A phenylalanine on the greasy N-terminal helix of UPF0098 protein Mb1945c, from Mycobacterium bovis, is the landmark of this site. The starting minibinder, 92 residues long, meets that ring with its first and third helices, while helix 1 also reaches neighbouring target strands and loops.

Target sequence: MESTVAHAFHRFALAILGLALPVALVAYGGNGDSRKAAPLAPKAAALGRSMPETPTGDVLTISSPAFADGAPIPEQYTCKGANIAPPLTWSAPFGGALVVDDPDAPREPYVHWIVIGIAPGAGSTADGETPGGGISLPNSSGQPAYTGPCPPAGTGTHHYRFTLYHLPAVPPLAGLAGTQAARVIAQAATMQARLIGTYEG

Starting binder: SMAAVREALQPFVDFLGYSFELVDLILNLGKTATKKEKKKYREMLLEIEKDVEKKAEELLEQLKGYPEIRKRLKEIMKEVRKEFKKWRKQVQ

Predicted structure:
């Protein structure tokens, strides 16, 4: 069953694309078969994609001014400090997603942050900010937010992966959280870039 | 030309579709949200609307040679804004 938001989109897409038709042609087709609107309807159904597959040649990158790739994450971005998202800098010429996870967690990767809908283009964040346009989805603790590194004592150094994905369309994520949502994002992505930060409990 | 107009409209329609998919995710999250989370989601809907408005202004600039199309696009955008208002009410 299609959502009311999806129905609204289809109405607006048809109205907007119809602006490119001559008024006289629209008037003559006003009693036309609704099946002839199908050329726009297939386009409308496919319009859930925000970024076509035509890459620009730009490289997908992610870094942080707060720590170098492979270096310790400052305490303020962990459970022992303010527990806020670190500042990030990225080059994402396409719309994107960010997943922060810990593959060194005991049974399965622990997902600390999931952000979808990151606006195309290069950008940056300050402490505690979400990448522009982004929506946080529920992480492995069920919170639609960043939760910082908090590894158990005695488990050694954990490697936290800040993975930026190029995501040409929003995959079906409703009701998903943590590892399940991260897996769907990774499978839908066409490119990725990664920043590694470390922390020990 | 109308071909040029269609070429200008398509990227905006694509962006609108992407934006509405994000709205759908937010409304779904809002079904089980706390009062604090609902306030955050309403703010996110406002930001998405602002981004859509900005893209619409860029499109209107591209269409400056087509005043009747610009007028009708502005009318459509009034209806888009009404939908965003309705969606924010769903997350109150």

That ring is target F12. All structures and outcomes here are computed, and none has been confirmed by experiment. Each variant is compared with the parent sequence, meaning the best design up to that point.

## E83F

Predicted binding with E83F worsens. In binder helix 3, E83 forms a salt bridge with target R11 and leans against F12. Phenylalanine keeps the F12 contact and adds target A8, but that apparently does not pay for the lost charge pair.

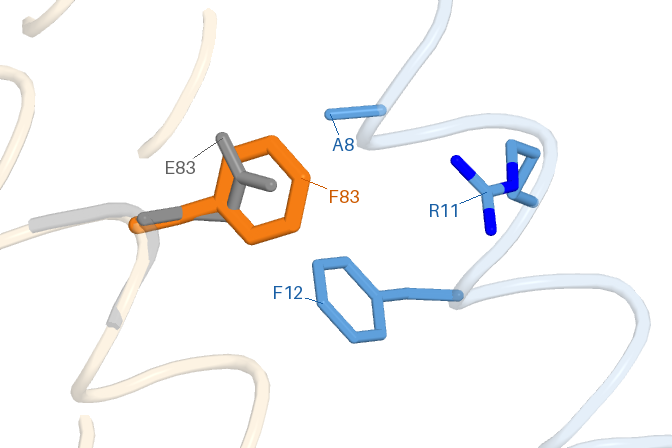
E83F, with the old side chain in gray, the new one in orange and target A8, R11 and F12 in blue. Only one of the repeated predictions is pictured each time, with dashes for its possible hydrogen bonds; the text goes by what most predictions agree on, which may be fewer bonds.

## Y18W

With Y18W in place, the binder is expected to bind worse. The helix 1 tyrosine touches target G117 and V170, and tryptophan extends this to M51, P52, G95 and A169. Meanwhile binder L22 loses target I135, so the larger ring may disturb the fit nearby.

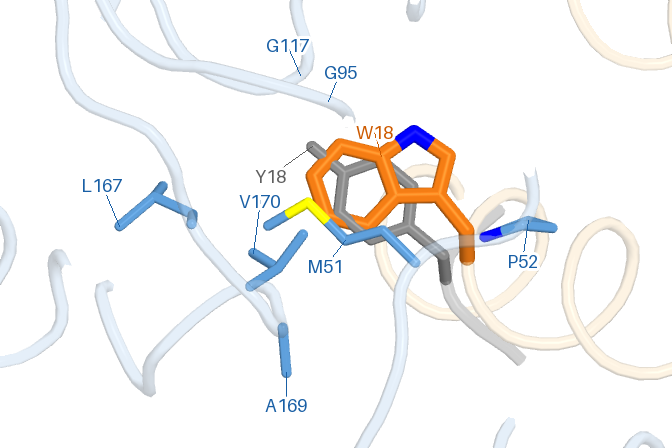
Y18W among target M51, P52, G95, G117, A169 and V170.

## V13F/R72L

V13F/R72L greatly weakens predicted binding. Binder V13, in helix 1, nestles among target F9, A13, I16 and L17, while R72, in helix 3, lies against target L19. The variant cannot be placed reliably on the target. Crowding at position 13 is plausible, but neither mutation is tested alone.

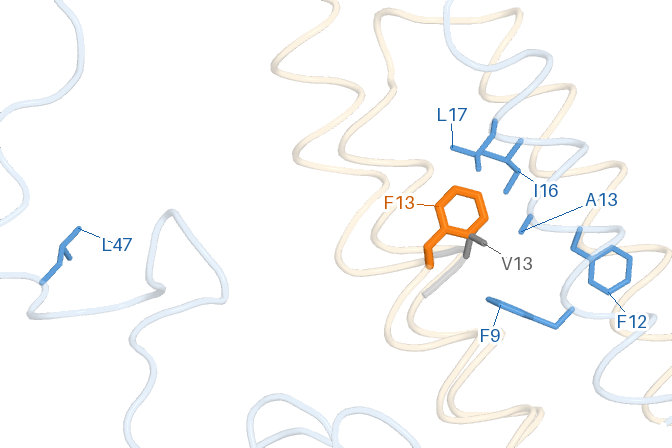
V13F with target F9, F12, A13, I16 and L17.

## G17V

With G17V, the modelled association deteriorates sharply. This helix 1 glycine only grazes target F9. Valine engages target F9 and L47, but binder V13 loses target F9 and A13, suggesting that the branched side chain pries at the neighbouring packing.

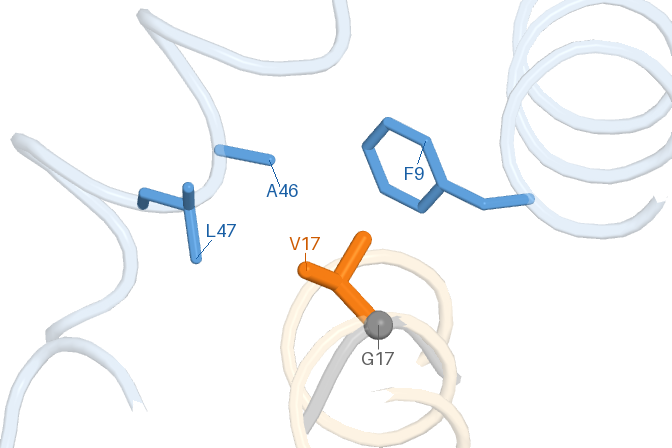
G17V beside target F9, A46 and L47.

## L9W/Y41V

Under L9W/Y41V, computed affinity drops steeply. Binder L9, in helix 1, rests on target I16 and L17, whereas Y41, in helix 2, hardly reaches target P144. No dependable complex emerges, so the damage cannot be assigned to either mutation.

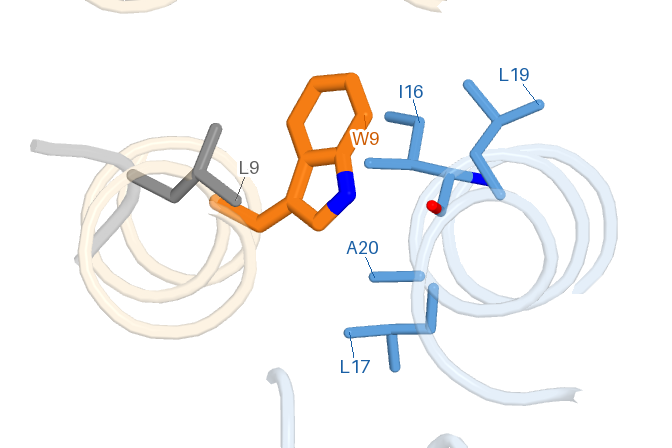
L9W with target I16, L17, L19 and A20.

## F15H

Predicted binding with F15H probably worsens. F15, in binder helix 1, has no consistent partner, and histidine finds target P52. The distant salt bridge from binder E83 to target R11 disappears, which may outweigh that gain.

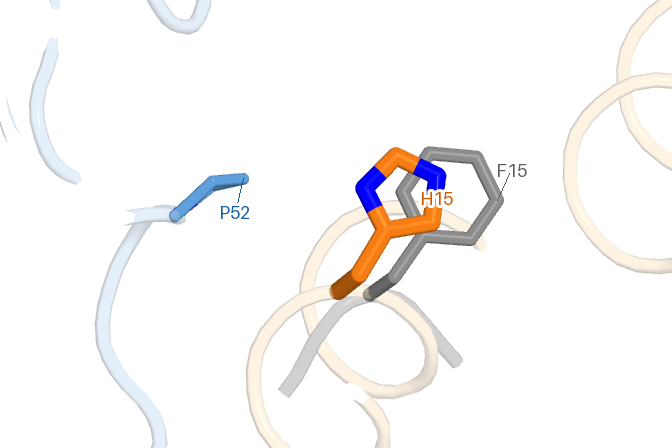
F15H next to target P52.

## E37Y

With E37Y in place, the binder is predicted to bind less well. The helix 2 glutamate merely brushes target P144, while tyrosine sits against it and hydrogen-bonds to target Q143. The cost may lie elsewhere, since binder L22 loses target I135 and binder E83 loses its salt bridge. The starting design remains the parent sequence.

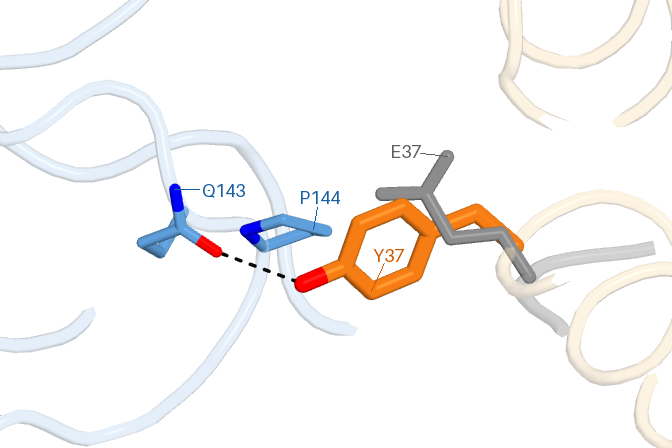
E37Y alongside target Q143 and P144.

## E21S

E21S improves predicted binding and is carried forward. Both side chains touch target V170 from helix 1, and with serine, binder N28 also reaches target A174. A reasonable reading is that a carboxylate, which is costly to desolvate, suits this nonpolar loop poorly.

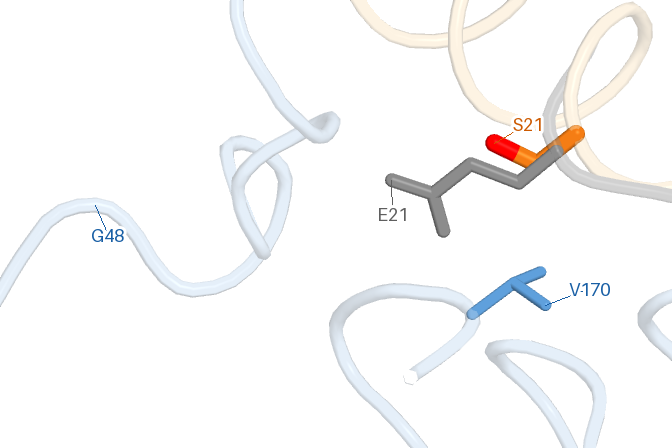
E21S with target G48 and V170.

## D24E

With D24E, the modelled association seems to improve, so it joins E21S in the parent sequence. The longer helix 1 side chain stays against target V5 but loses aspartate's hydrogen bond to target S3 in this structure. Binder Y18 and L22 also shed contacts, so the contacts do not explain the gain.

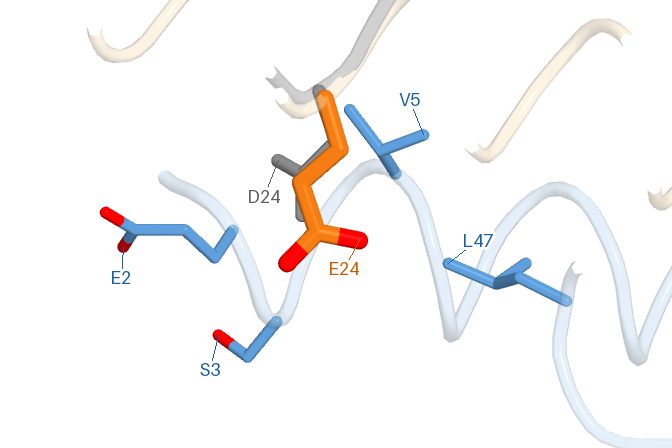
D24E near target E2, S3, V5 and L47.

## L9F

Under L9F, computed affinity hardly moves, and leucine stays. Here binder L9 touches target I16, L17 and A20, and phenylalanine trades L17 for L19. This hydrophobic stretch of target helix seems to accept either shape.

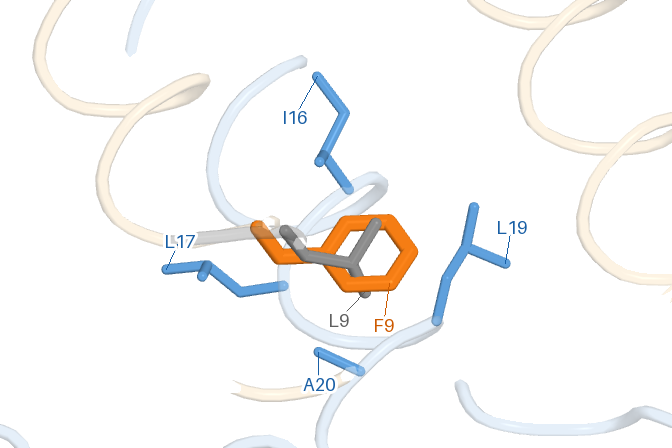
L9F against target I16, L17, L19 and A20.

## W87F

Predicted binding with W87F roughly holds. Either ring covers target V5 from the end of helix 3, suggesting that the full indole is dispensable. The parent sequence keeps tryptophan.

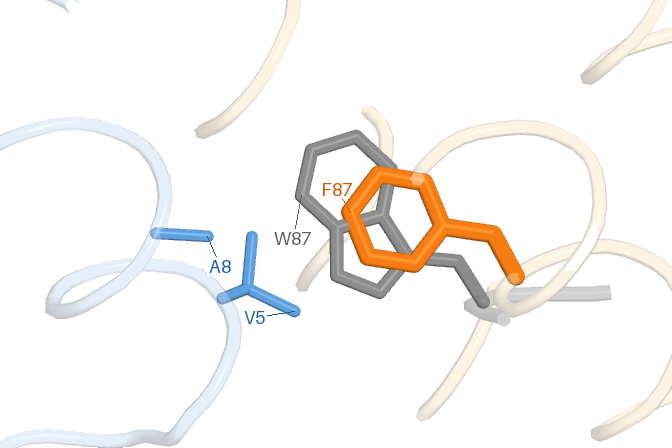
W87F beside target V5 and A8.

## G17N

With G17N in place, the binder is expected to bind better, and the mutation is adopted. Asparagine settles against target F9, which glycine only skims. The binder also shifts: its F15 and Y18 reach target F94, while its L22 leaves target I135. The contrast with valine may reflect asparagine's polarity or lack of beta branching, although the parent sequences differ too.

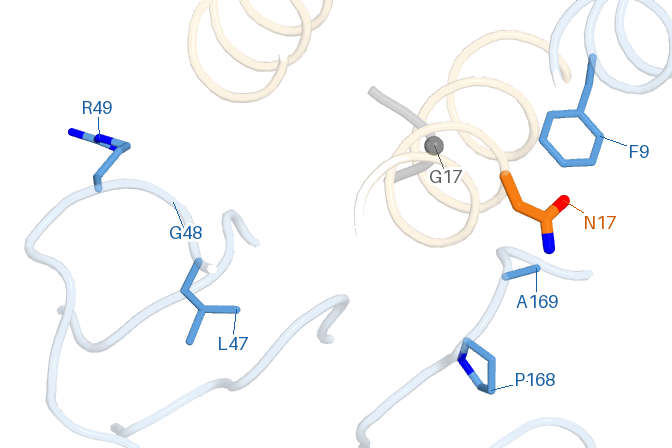
G17N among target F9, L47, G48, R49, P168 and A169.

## S21Y

S21Y has essentially no effect on predicted binding, so serine stays. Binder S21 now touches target A169 and V170 and hydrogen-bonds to the V170 backbone. Tyrosine bonds to the target L167 backbone instead and adds F94, G95 and G117. The binder shifts and its F15 and Y18 lose target F94, so gains and losses may cancel.

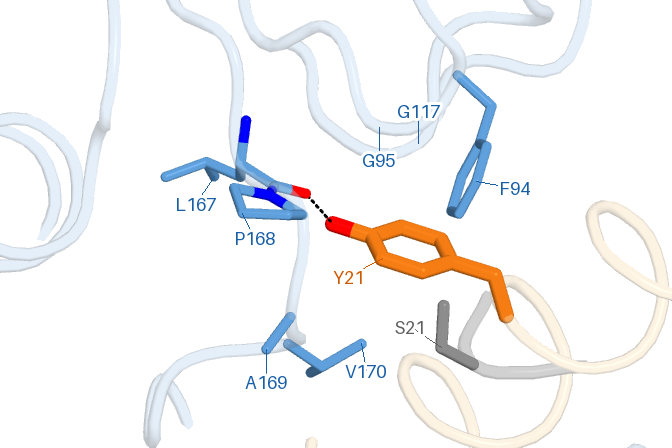
S21Y with target F94, G95, G117, L167, A169 and V170.

## N17G/M44K

With N17G/M44K, the modelled association seems to improve, and both mutations enter the parent sequence. Binder position 17 returns to glancing contact with target F9. In helix 2, lysine preserves methionine's contact with target I135 and adds hydrogen bonds to the backbone of target G117 and G133. A hydrocarbon stem tipped with an amine suits a greasy patch bordered by carbonyls, which could explain the gain, but M44K is not tested alone.

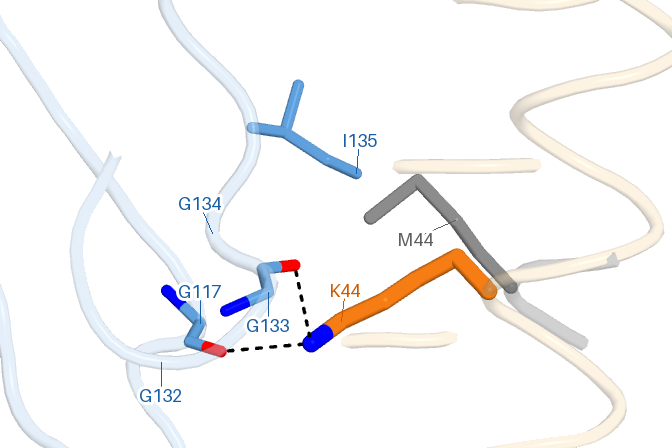
M44K beside target G117, G132, G133, G134 and I135.

## R6K

Under R6K, computed affinity stays about level, and arginine is retained. R6, early in binder helix 1, lies against target A20, which lysine scarcely reaches. The binder's N-terminus finds new partners, including a hydrogen bond from its S1 backbone to target Y28, perhaps compensating.

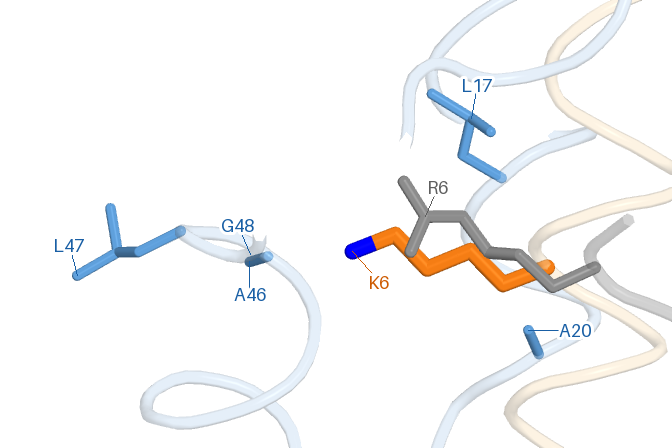
R6K with target L17, A20, A46, L47 and G48.

## F15Y/S21L

Predicted binding with F15Y/S21L worsens greatly, and the pair is dropped. Binder position 15 moves from target F94 to P120. Leucine at binder position 21 still touches target V170 but loses A169 and the backbone hydrogen bond. Either change could be responsible.

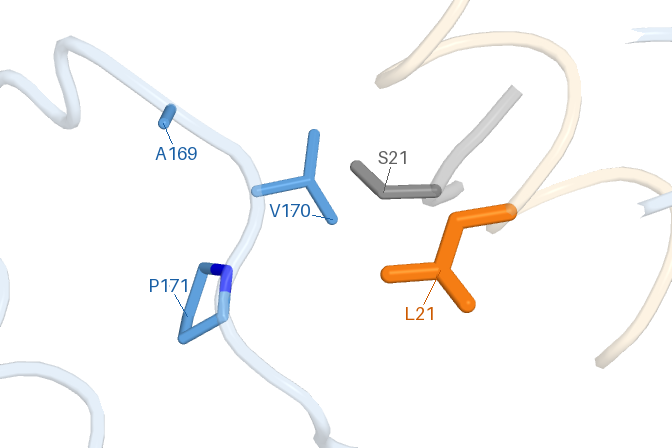
S21L near target A169, V170 and P171.

## What this target wants

The best design overall carries E21S/D24E/M44K, with position 17 back at glycine. It is predicted to bind far better than the start, through a confidently modelled interface in which binder E24 does hydrogen-bond to target S3.

Final binder: SMAAVREALQPFVDFLGYSFSLVELILNLGKTATKKEKKKYREKLLEIEKDVEKKAEELLEQLKGYPEIRKRLKEIMKEVRKEFKKWRKQVQ

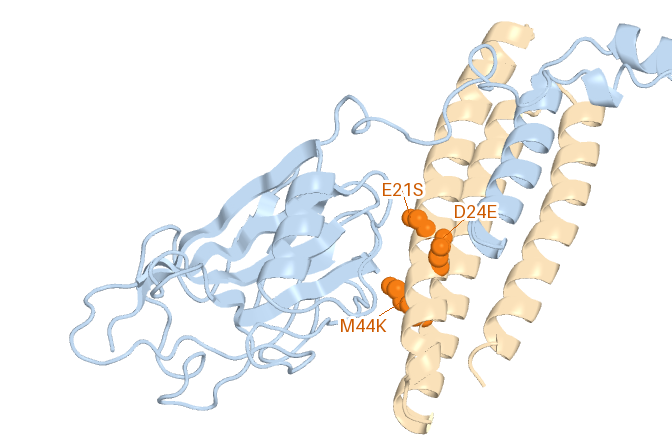
The final complex, with the target in pale blue, the binder in pale orange and the E21S/D24E/M44K side chains as orange spheres.

The predictions favor a hydrophobic cradle for the target helix from V5 to A20, built from binder L9, F12, V13, L16, F20, I76, V80 and W87. Phenylalanine is tolerated at 9 and 87. At the edges, they favor glutamate at binder 83, paired with target R11, and at binder 24, beside target S3.

Against the strands and loops, they favor binder F15 and Y18 near target F94, with aliphatic L22, L25 and I26 alongside. Binder position 21 does best with an uncharged side chain that can hydrogen-bond to the target backbone, either serine or tyrosine. Lysine at binder 44, in combination with glycine at 17, offers further backbone bonds.

The changes to avoid in the binder are valine at 17, tryptophan at 18, tyrosine at 37, phenylalanine at 83 and probably histidine at 15, along with the pairs V13F/R72L, L9W/Y41V and F15Y/S21L. Several of these gain local contacts while established ones vanish, so the predictions favor additions that leave the helix packing and the salt bridge intact.